# Minibinder design against a Terrabacteria group DNA-binding response regulator

Target sequence, possibly a single domain of the regulator: MLNPPLMPLEIKILNQLAQGYTQLKIAKDLNMTYNQCIGITKNLRKKFKAENTTVCVVRAYNQGFIK

Starting minibinder, 87 residues: SSSEAKAVALTKELYESMSRAEKIEFLKFLEDNVGLSPEEFGRLMRERYGGSEEEERDYAGAHFEVLGMVASKLEAEEAAEEAAAAQ

Computed backbone of the complex, before any changes:
Amino acid sequence: MLNPPLMPLEIKILNQLAQGYTQLKIAKDLNMTYNQCIGITKNLRKKFKAENTTVCVVRAYNQGFIK
Amino acid sequence: SSSEAKAVALTKELYESMSRAEKIEFLKFLEDNVGLSPEEFGRLMRERYGGSEEEERDYAGAHFEVLGMVASKLEAEEAAEEAAAAQ
């Protein structure tokens, strides 16, 4: 089963999640609304079938989407 | 709604009792669980922070209100600290 490609913004969010930042800080750093960041992260968890953000980041790393 | 208002009041009490580090972890916890069913969120809040069955039910419908309130309070506190440091 192939995962869909990730947009550059999604990769940036994943990298910042891996750094341990709150989504509040990520939204500010990436100049988006808090609700936009929450929605993107929720969608990322669905794409990786992850029940939480930690699992999502680990799966993204293991699949080569982030370093 | 009455349940939503009760959940916000309960959350405010929790938040006010927390250190800055605990507040950040609380926000991460709320953010990480967006997408749970109302029932799952209520159970998770009670499991982690205690409370009655009634309080569990009050949280169940209030995830986004609780999240928004905590995010707003932490943002305001951080902004006040930044302003103080810049003078």

The site on the target comprises helical residues Gln23, Leu24, Lys28, Tyr34, Asn35, Ile38, Lys42, Arg45 and Thr53, with loop residues Gly20, Tyr21, Thr22, Glu51 and Asn52. The binder faces it with helix 2, the following loop and helix 4. All structures and outcomes here are computed, and none has been checked by experiment.

Each round mutates the current lead, meaning the best binder so far, beginning with the starting design.

## Round 1: p.Leu27Tyr and p.Asp32Ser

These helix 2 mutations are computed to be strongly unfavorable. In the current lead, Leu27 rests against target Thr22 and Leu24, while Asp32 hydrogen-bonds to target Thr53. The variant cannot be placed reliably. Tyrosine may be too bulky or serine too short, but their effects cannot be separated.

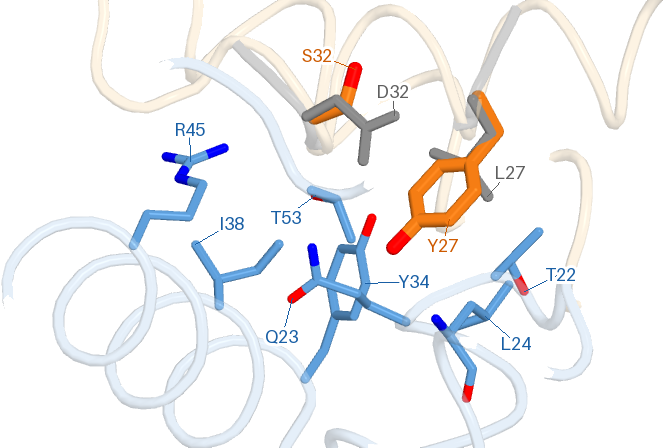
p.Leu27Tyr and p.Asp32Ser overlaid on the earlier pose, with old side chains gray, new ones orange and target residues, including Thr22, Leu24, Arg45 and Thr53, blue. These views use one predicted model apiece and draw its polar contacts as dashes; the description keeps to bonds found in a majority of the models.

## Round 2: p.Asn33Gln and p.Val34Gln

Predicted binding is essentially unchanged, and the pair is not kept. In the binder's loop, Gln34 preserves valine's packing against target Ile38 and backbone hydrogen bond to Arg45, and also reaches target Lys42. Gln33 gives up a faint contact with target Arg45. Binder Asp32 gains interactions, including a salt bridge to that arginine, while Glu75 leaves target Leu24, so gains and losses may cancel.

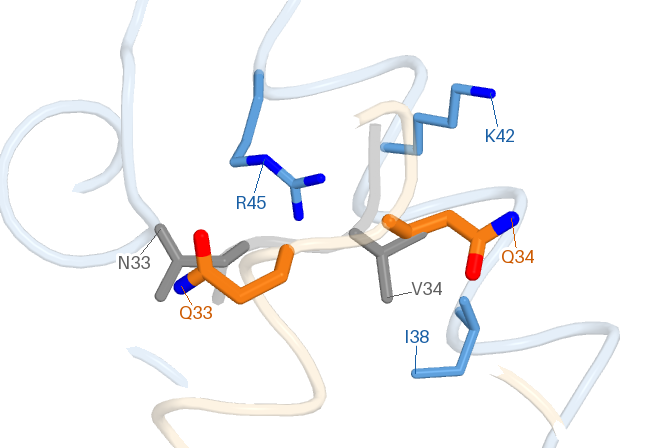
p.Asn33Gln and p.Val34Gln with target Ile38, Lys42 and Arg45.

## Round 3: p.Leu67Ile and p.Glu75Asp

This helix 4 variant is predicted to bind more weakly. Ile67 still meets target Tyr34. Asp75 retains the salt bridge to target Lys28 but loses glutamate's packing against that lysine and target Leu24. Shorter reach is a plausible cause, although the branching of isoleucine could also matter.

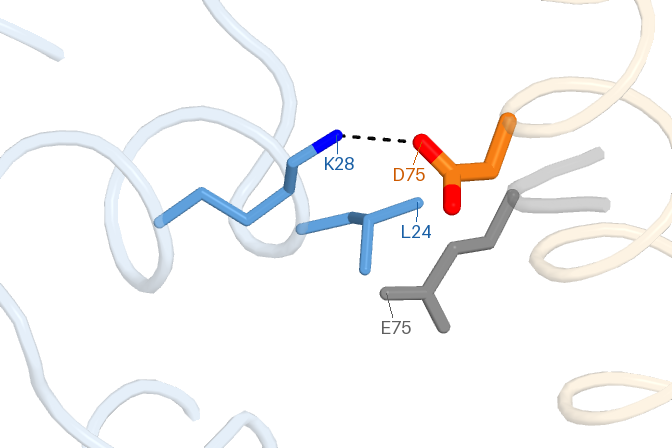
p.Glu75Asp with target Leu24 and Lys28.

## Round 4: p.Ala86Ser

The mutation is computed to be neutral and is not adopted. Near the binder's C terminus, neither alanine nor serine makes lasting contact with the target.

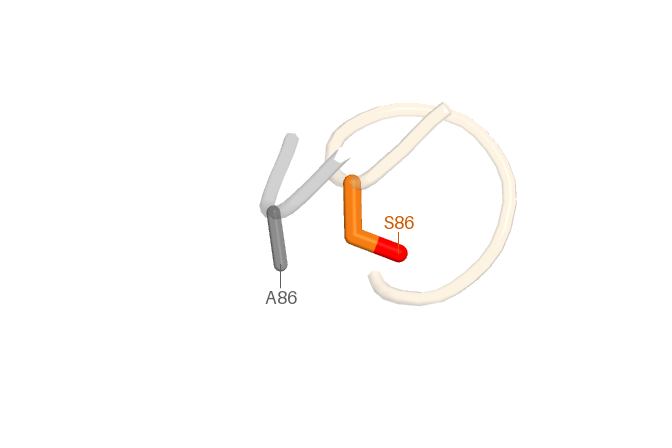
p.Ala86Ser, with no target residue near enough to draw.

## Round 5: p.Gly35Glu and p.Ala71Tyr

Together, these mutations are expected to hurt badly. Loop residue Gly35 only grazes target Lys42 and Arg45, and Ala71 in helix 4 sits against target Tyr34. No dependable binding arrangement emerges afterward. Lost loop flexibility or crowding by the new ring could be responsible.

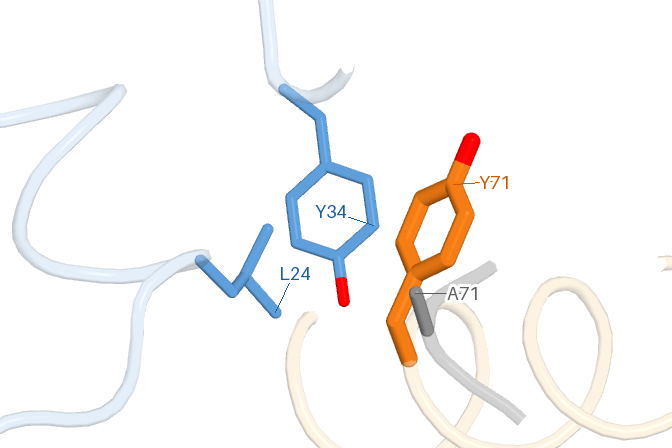
p.Ala71Tyr with target Leu24 and Tyr34.

## Round 6: p.Ala71Met and p.Glu75Lys

The pair is predicted to diminish binding sharply, leaving the binder's placement uncertain. Methionine adds bulk where Ala71 meets target Tyr34, and Lys75 replaces the salt-bridge partner of target Lys28 with a like charge. Either might dislodge helix 4.

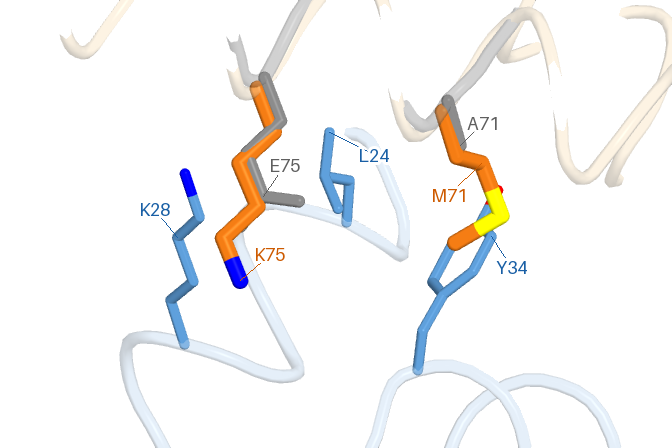
p.Ala71Met and p.Glu75Lys overlaid on the earlier pose, with target Leu24, Lys28 and Tyr34.

## Round 7: p.Glu31Arg

By the score, this variant is far inferior. Glu31 in helix 2 hydrogen-bonds to target Tyr34 and the backbone of target Gln23 and Leu24, while nestling against target Thr22 and Ile38. Arginine yields no credible complex, probably because a larger, positive hydrogen-bond donor cannot replace a carboxylate that accepts bonds from backbone amides.

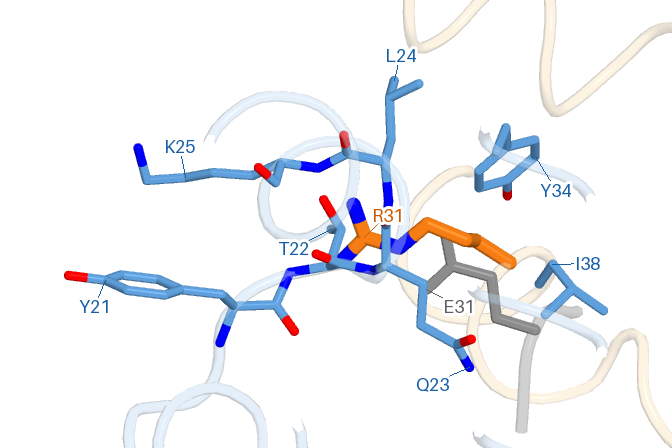
p.Glu31Arg overlaid on the earlier pose, with target residues including Gln23, Leu24 and Tyr34.

## Round 8: p.Glu78Lys

This charge reversal is computed to be highly unfavorable. Glu78 in helix 4 merely brushes target Lys28, yet the variant has no reliable pose. So slight a contact does not explain the loss, though longer-range repulsion from the target's lysines might.

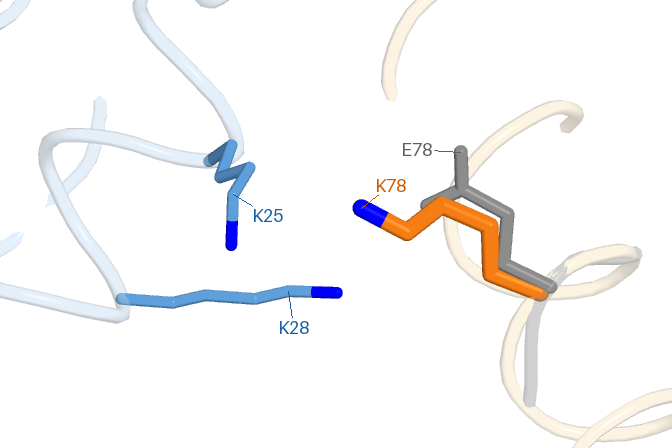
p.Glu78Lys overlaid on the earlier pose, with target Lys25 and Lys28.

## Round 9: p.Leu27Ile and p.Ala86Ser

The pair is predicted to boost binding, and both mutations enter the current lead. Like leucine, Ile27 lies against target Thr22 and Leu24. Binder Asp32 adds packing with target Asn52 and a hydrogen bond to the backbone of target Thr53, while Ala71 now reaches target Leu24. Since p.Ala86Ser alone is neutral, isoleucine is the likely cause, perhaps by seating both helices more snugly.

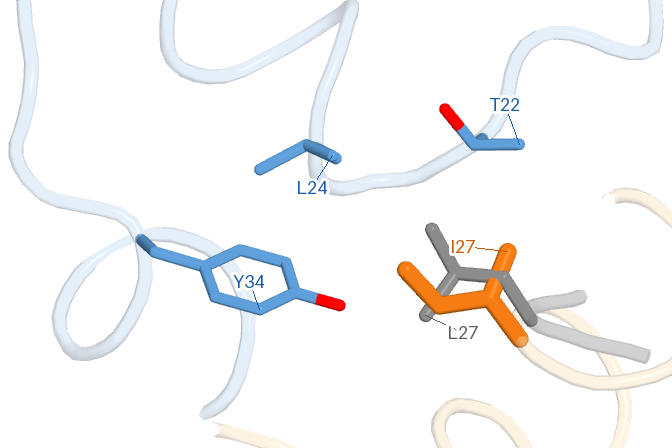
p.Leu27Ile with target Thr22, Leu24 and Tyr34.

## Round 10: p.Ala71Tyr

On its own, this mutation is expected to hurt severely. Ala71 fits against target Leu24 and Tyr34, whereas the tyrosine variant cannot be positioned with confidence. The space that holds a methyl group probably cannot admit an aromatic ring.

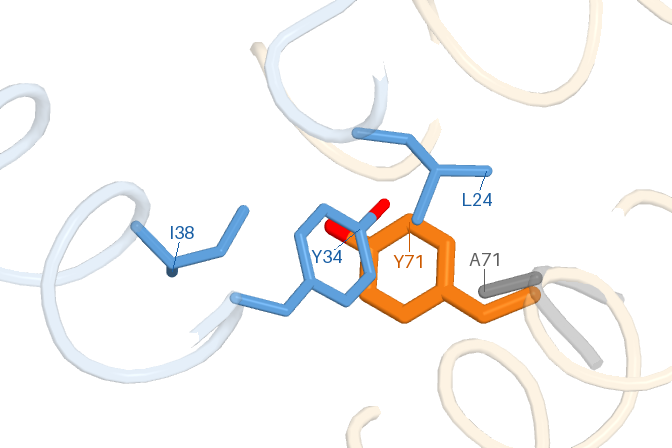
p.Ala71Tyr overlaid on the earlier pose, with target Leu24, Tyr34 and Ile38.

## Round 11: p.Leu67Val

The variant is predicted to bind much more weakly. Leu67 packs against target Tyr34, which valine hardly reaches, and the binder shifts. Its Ile27 loses target Leu24, and its Lys28 loses target Gly20 and Thr22. New contacts from Gly35 to target Lys42 and from Phe64 to target Asn35 do not compensate. Leucine's length and shape may help align the whole interface.

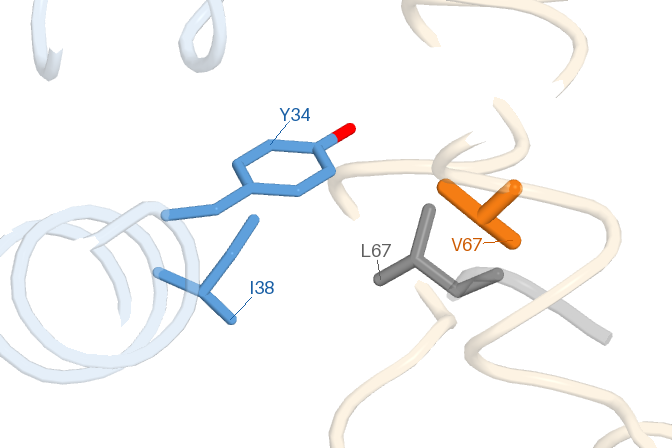
p.Leu67Val with target Tyr34 and Ile38.

## Round 12: p.Gly68Asn

This mutation is computed to be favorable and joins the current lead. Gly68 in helix 4 has no consistent target contact, while asparagine lightly touches target Tyr34 and Asn35. Binder Glu75 also regains packing against target Lys28. These modest changes may not be the whole explanation, as replacing a flexible glycine could also steady the helix.

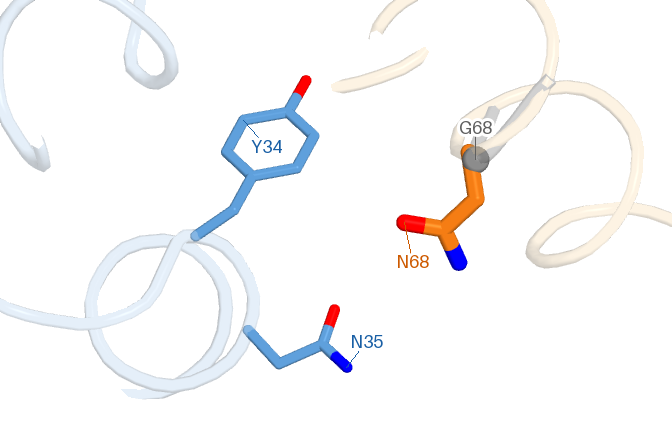
p.Gly68Asn with target Tyr34 and Asn35.

## Round 13: p.Ile27Leu and p.Lys28Glu

The combination is far inferior by the score. Leu27 keeps target Leu24 but loses Thr22. Glu28 still touches target Thr22 but lacks lysine's hydrogen bond to the backbone of target Gly20, as expected of a carboxylate facing a carbonyl. Binder Asp32 also loses its backbone hydrogen bond and salt bridge to target Arg45, and Ala71 leaves target Leu24. Both mutations may contribute.

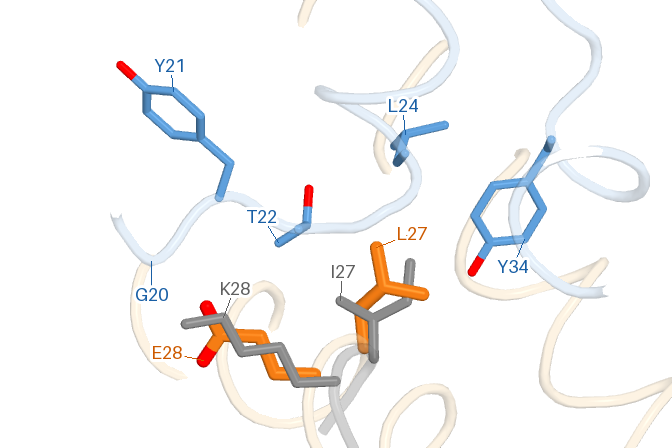
p.Ile27Leu and p.Lys28Glu with target residues including Gly20, Thr22 and Leu24.

## Round 14: p.Leu67Val and p.Glu75Met

These mutations are predicted to diminish binding greatly. Val67 maintains contact with target Tyr34 this time, but uncharged Met75 forfeits the salt bridge to target Lys28 and only skims target Leu24. The Asp32 salt bridge to target Arg45 also disappears. Asn68 gains a hydrogen bond to target Asn35, and Leu74 reaches target Leu24, without offsetting the losses. Valine alone is damaging in round 11, so methionine's share is unclear.

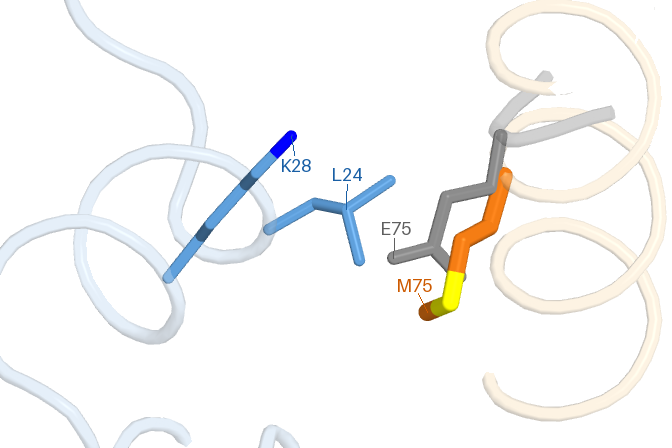
p.Glu75Met with target Leu24 and Lys28.

## Round 15: p.Lys28Phe and p.Leu67Glu

This pair is expected to hurt greatly, and no trustworthy pose results. Phenylalanine cannot supply lysine's hydrogen bond to target Gly20, and glutamate puts a charge where leucine meets target Tyr34. Either mismatch could account for the outcome.

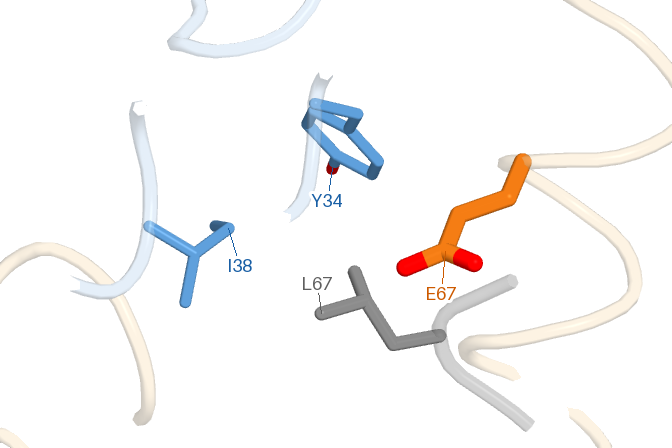
p.Leu67Glu overlaid on the earlier pose, with target Tyr34 and Ile38.

## Round 16: p.Asp32His

With histidine here, the design is predicted to bind far more weakly. Asp32 forms a salt bridge with target Arg45, contacts target Asn52, and hydrogen-bonds to both the backbone and side chain of target Thr53. His32 retains only the backbone bond to target Arg45 and packing against Thr53. The compact carboxylate appears to hold this polar network together.

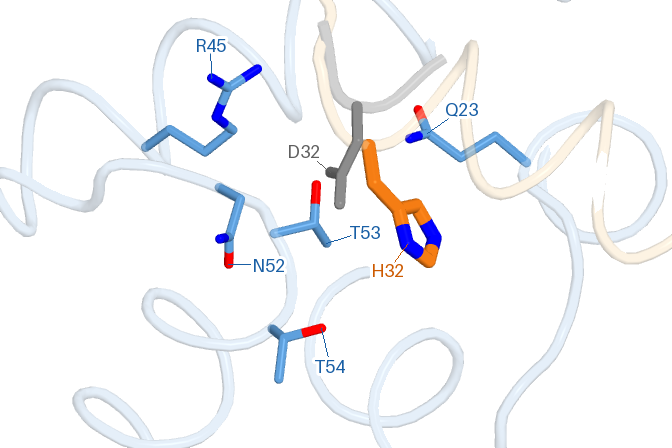
p.Asp32His with target residues including Arg45, Asn52 and Thr53.

## Round 17: p.Ala71Gly

Removing this methyl group is computed to be very unfavorable. Glycine loses target Tyr34 and scarcely meets target Leu24. Binder Asp32 loses its salt bridge to target Arg45, and Glu75 its packing against target Lys28. Glycine probably leaves a gap and loosens helix 4, which, with round 10, suggests a narrow size preference.

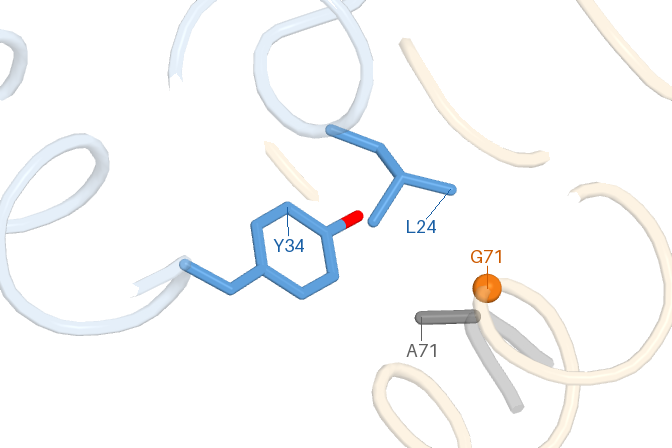
p.Ala71Gly with target Leu24 and Tyr34.

## Round 18: p.Leu67Asp

The mutation is predicted to diminish binding drastically, with no convincing complex. A short, charged side chain is probably a poor substitute for leucine's nonpolar surface against target Tyr34, and aspartate is also less suited to a helix.

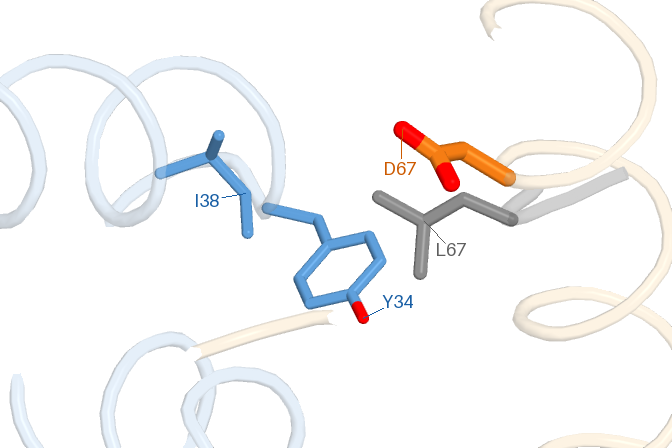
p.Leu67Asp overlaid on the earlier pose, with target Tyr34 and Ile38.

## Round 19: p.Ile27Gln and p.Glu75Asp

By the score, the variant is greatly inferior, and its placement is unresolved. In the current lead, Ile27 and Glu75 both pack against target Leu24. Making one polar and shortening the other may uncover that nonpolar patch, though neither mutation is tested alone.

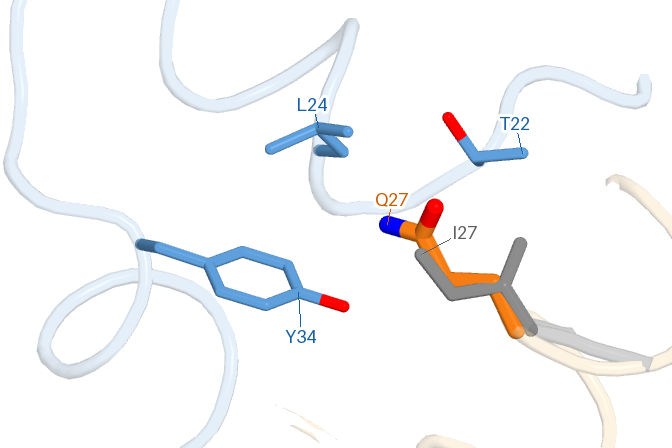
p.Ile27Gln overlaid on the earlier pose, with target Thr22, Leu24 and Tyr34.

## The resulting design

The best design is the lead from round 12, carrying p.Leu27Ile, p.Gly68Asn and the apparently incidental p.Ala86Ser. It is predicted to bind much more tightly than the starting design, with a confidently modelled interface.

Final sequence: SSSEAKAVALTKELYESMSRAEKIEFIKFLEDNVGLSPEEFGRLMRERYGGSEEEERDYAGAHFEVLNMVASKLEAEEAAEEAAASQ

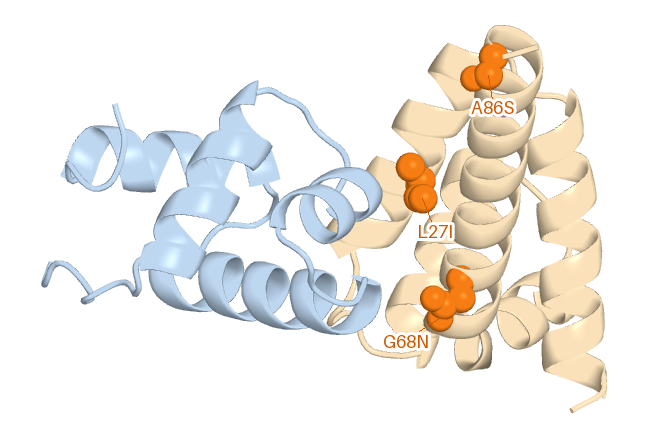
The final complex, with the target pale blue, the binder pale orange and side chains that differ from the start as orange spheres.

## What this target wants from a binder

On binder helix 2, the predictions favor acidic anchors: Glu31 for target Tyr34 and the backbone of target Gln23 and Leu24, and Asp32 for target Arg45 and Thr53. They prefer isoleucine to leucine at position 27, against target Thr22 and Leu24. Binder Lys28 supplies a hydrogen-bond donor for target Gly20, although it is never changed alone. In the loop, valine or glutamine at position 34 can cover target Ile38.

On helix 4, the predictions favor leucine at 67 against target Tyr34, a small alanine at 71 against target Leu24 and Tyr34, and asparagine over glycine at 68. Glutamate at 75 appears to offer both the charge for target Lys28 and the reach for target Leu24.

The predictions argue against positive charge at binder positions 31 and 78, histidine at 32, shorter or acidic side chains at 67, and either a bulky residue or glycine at 71.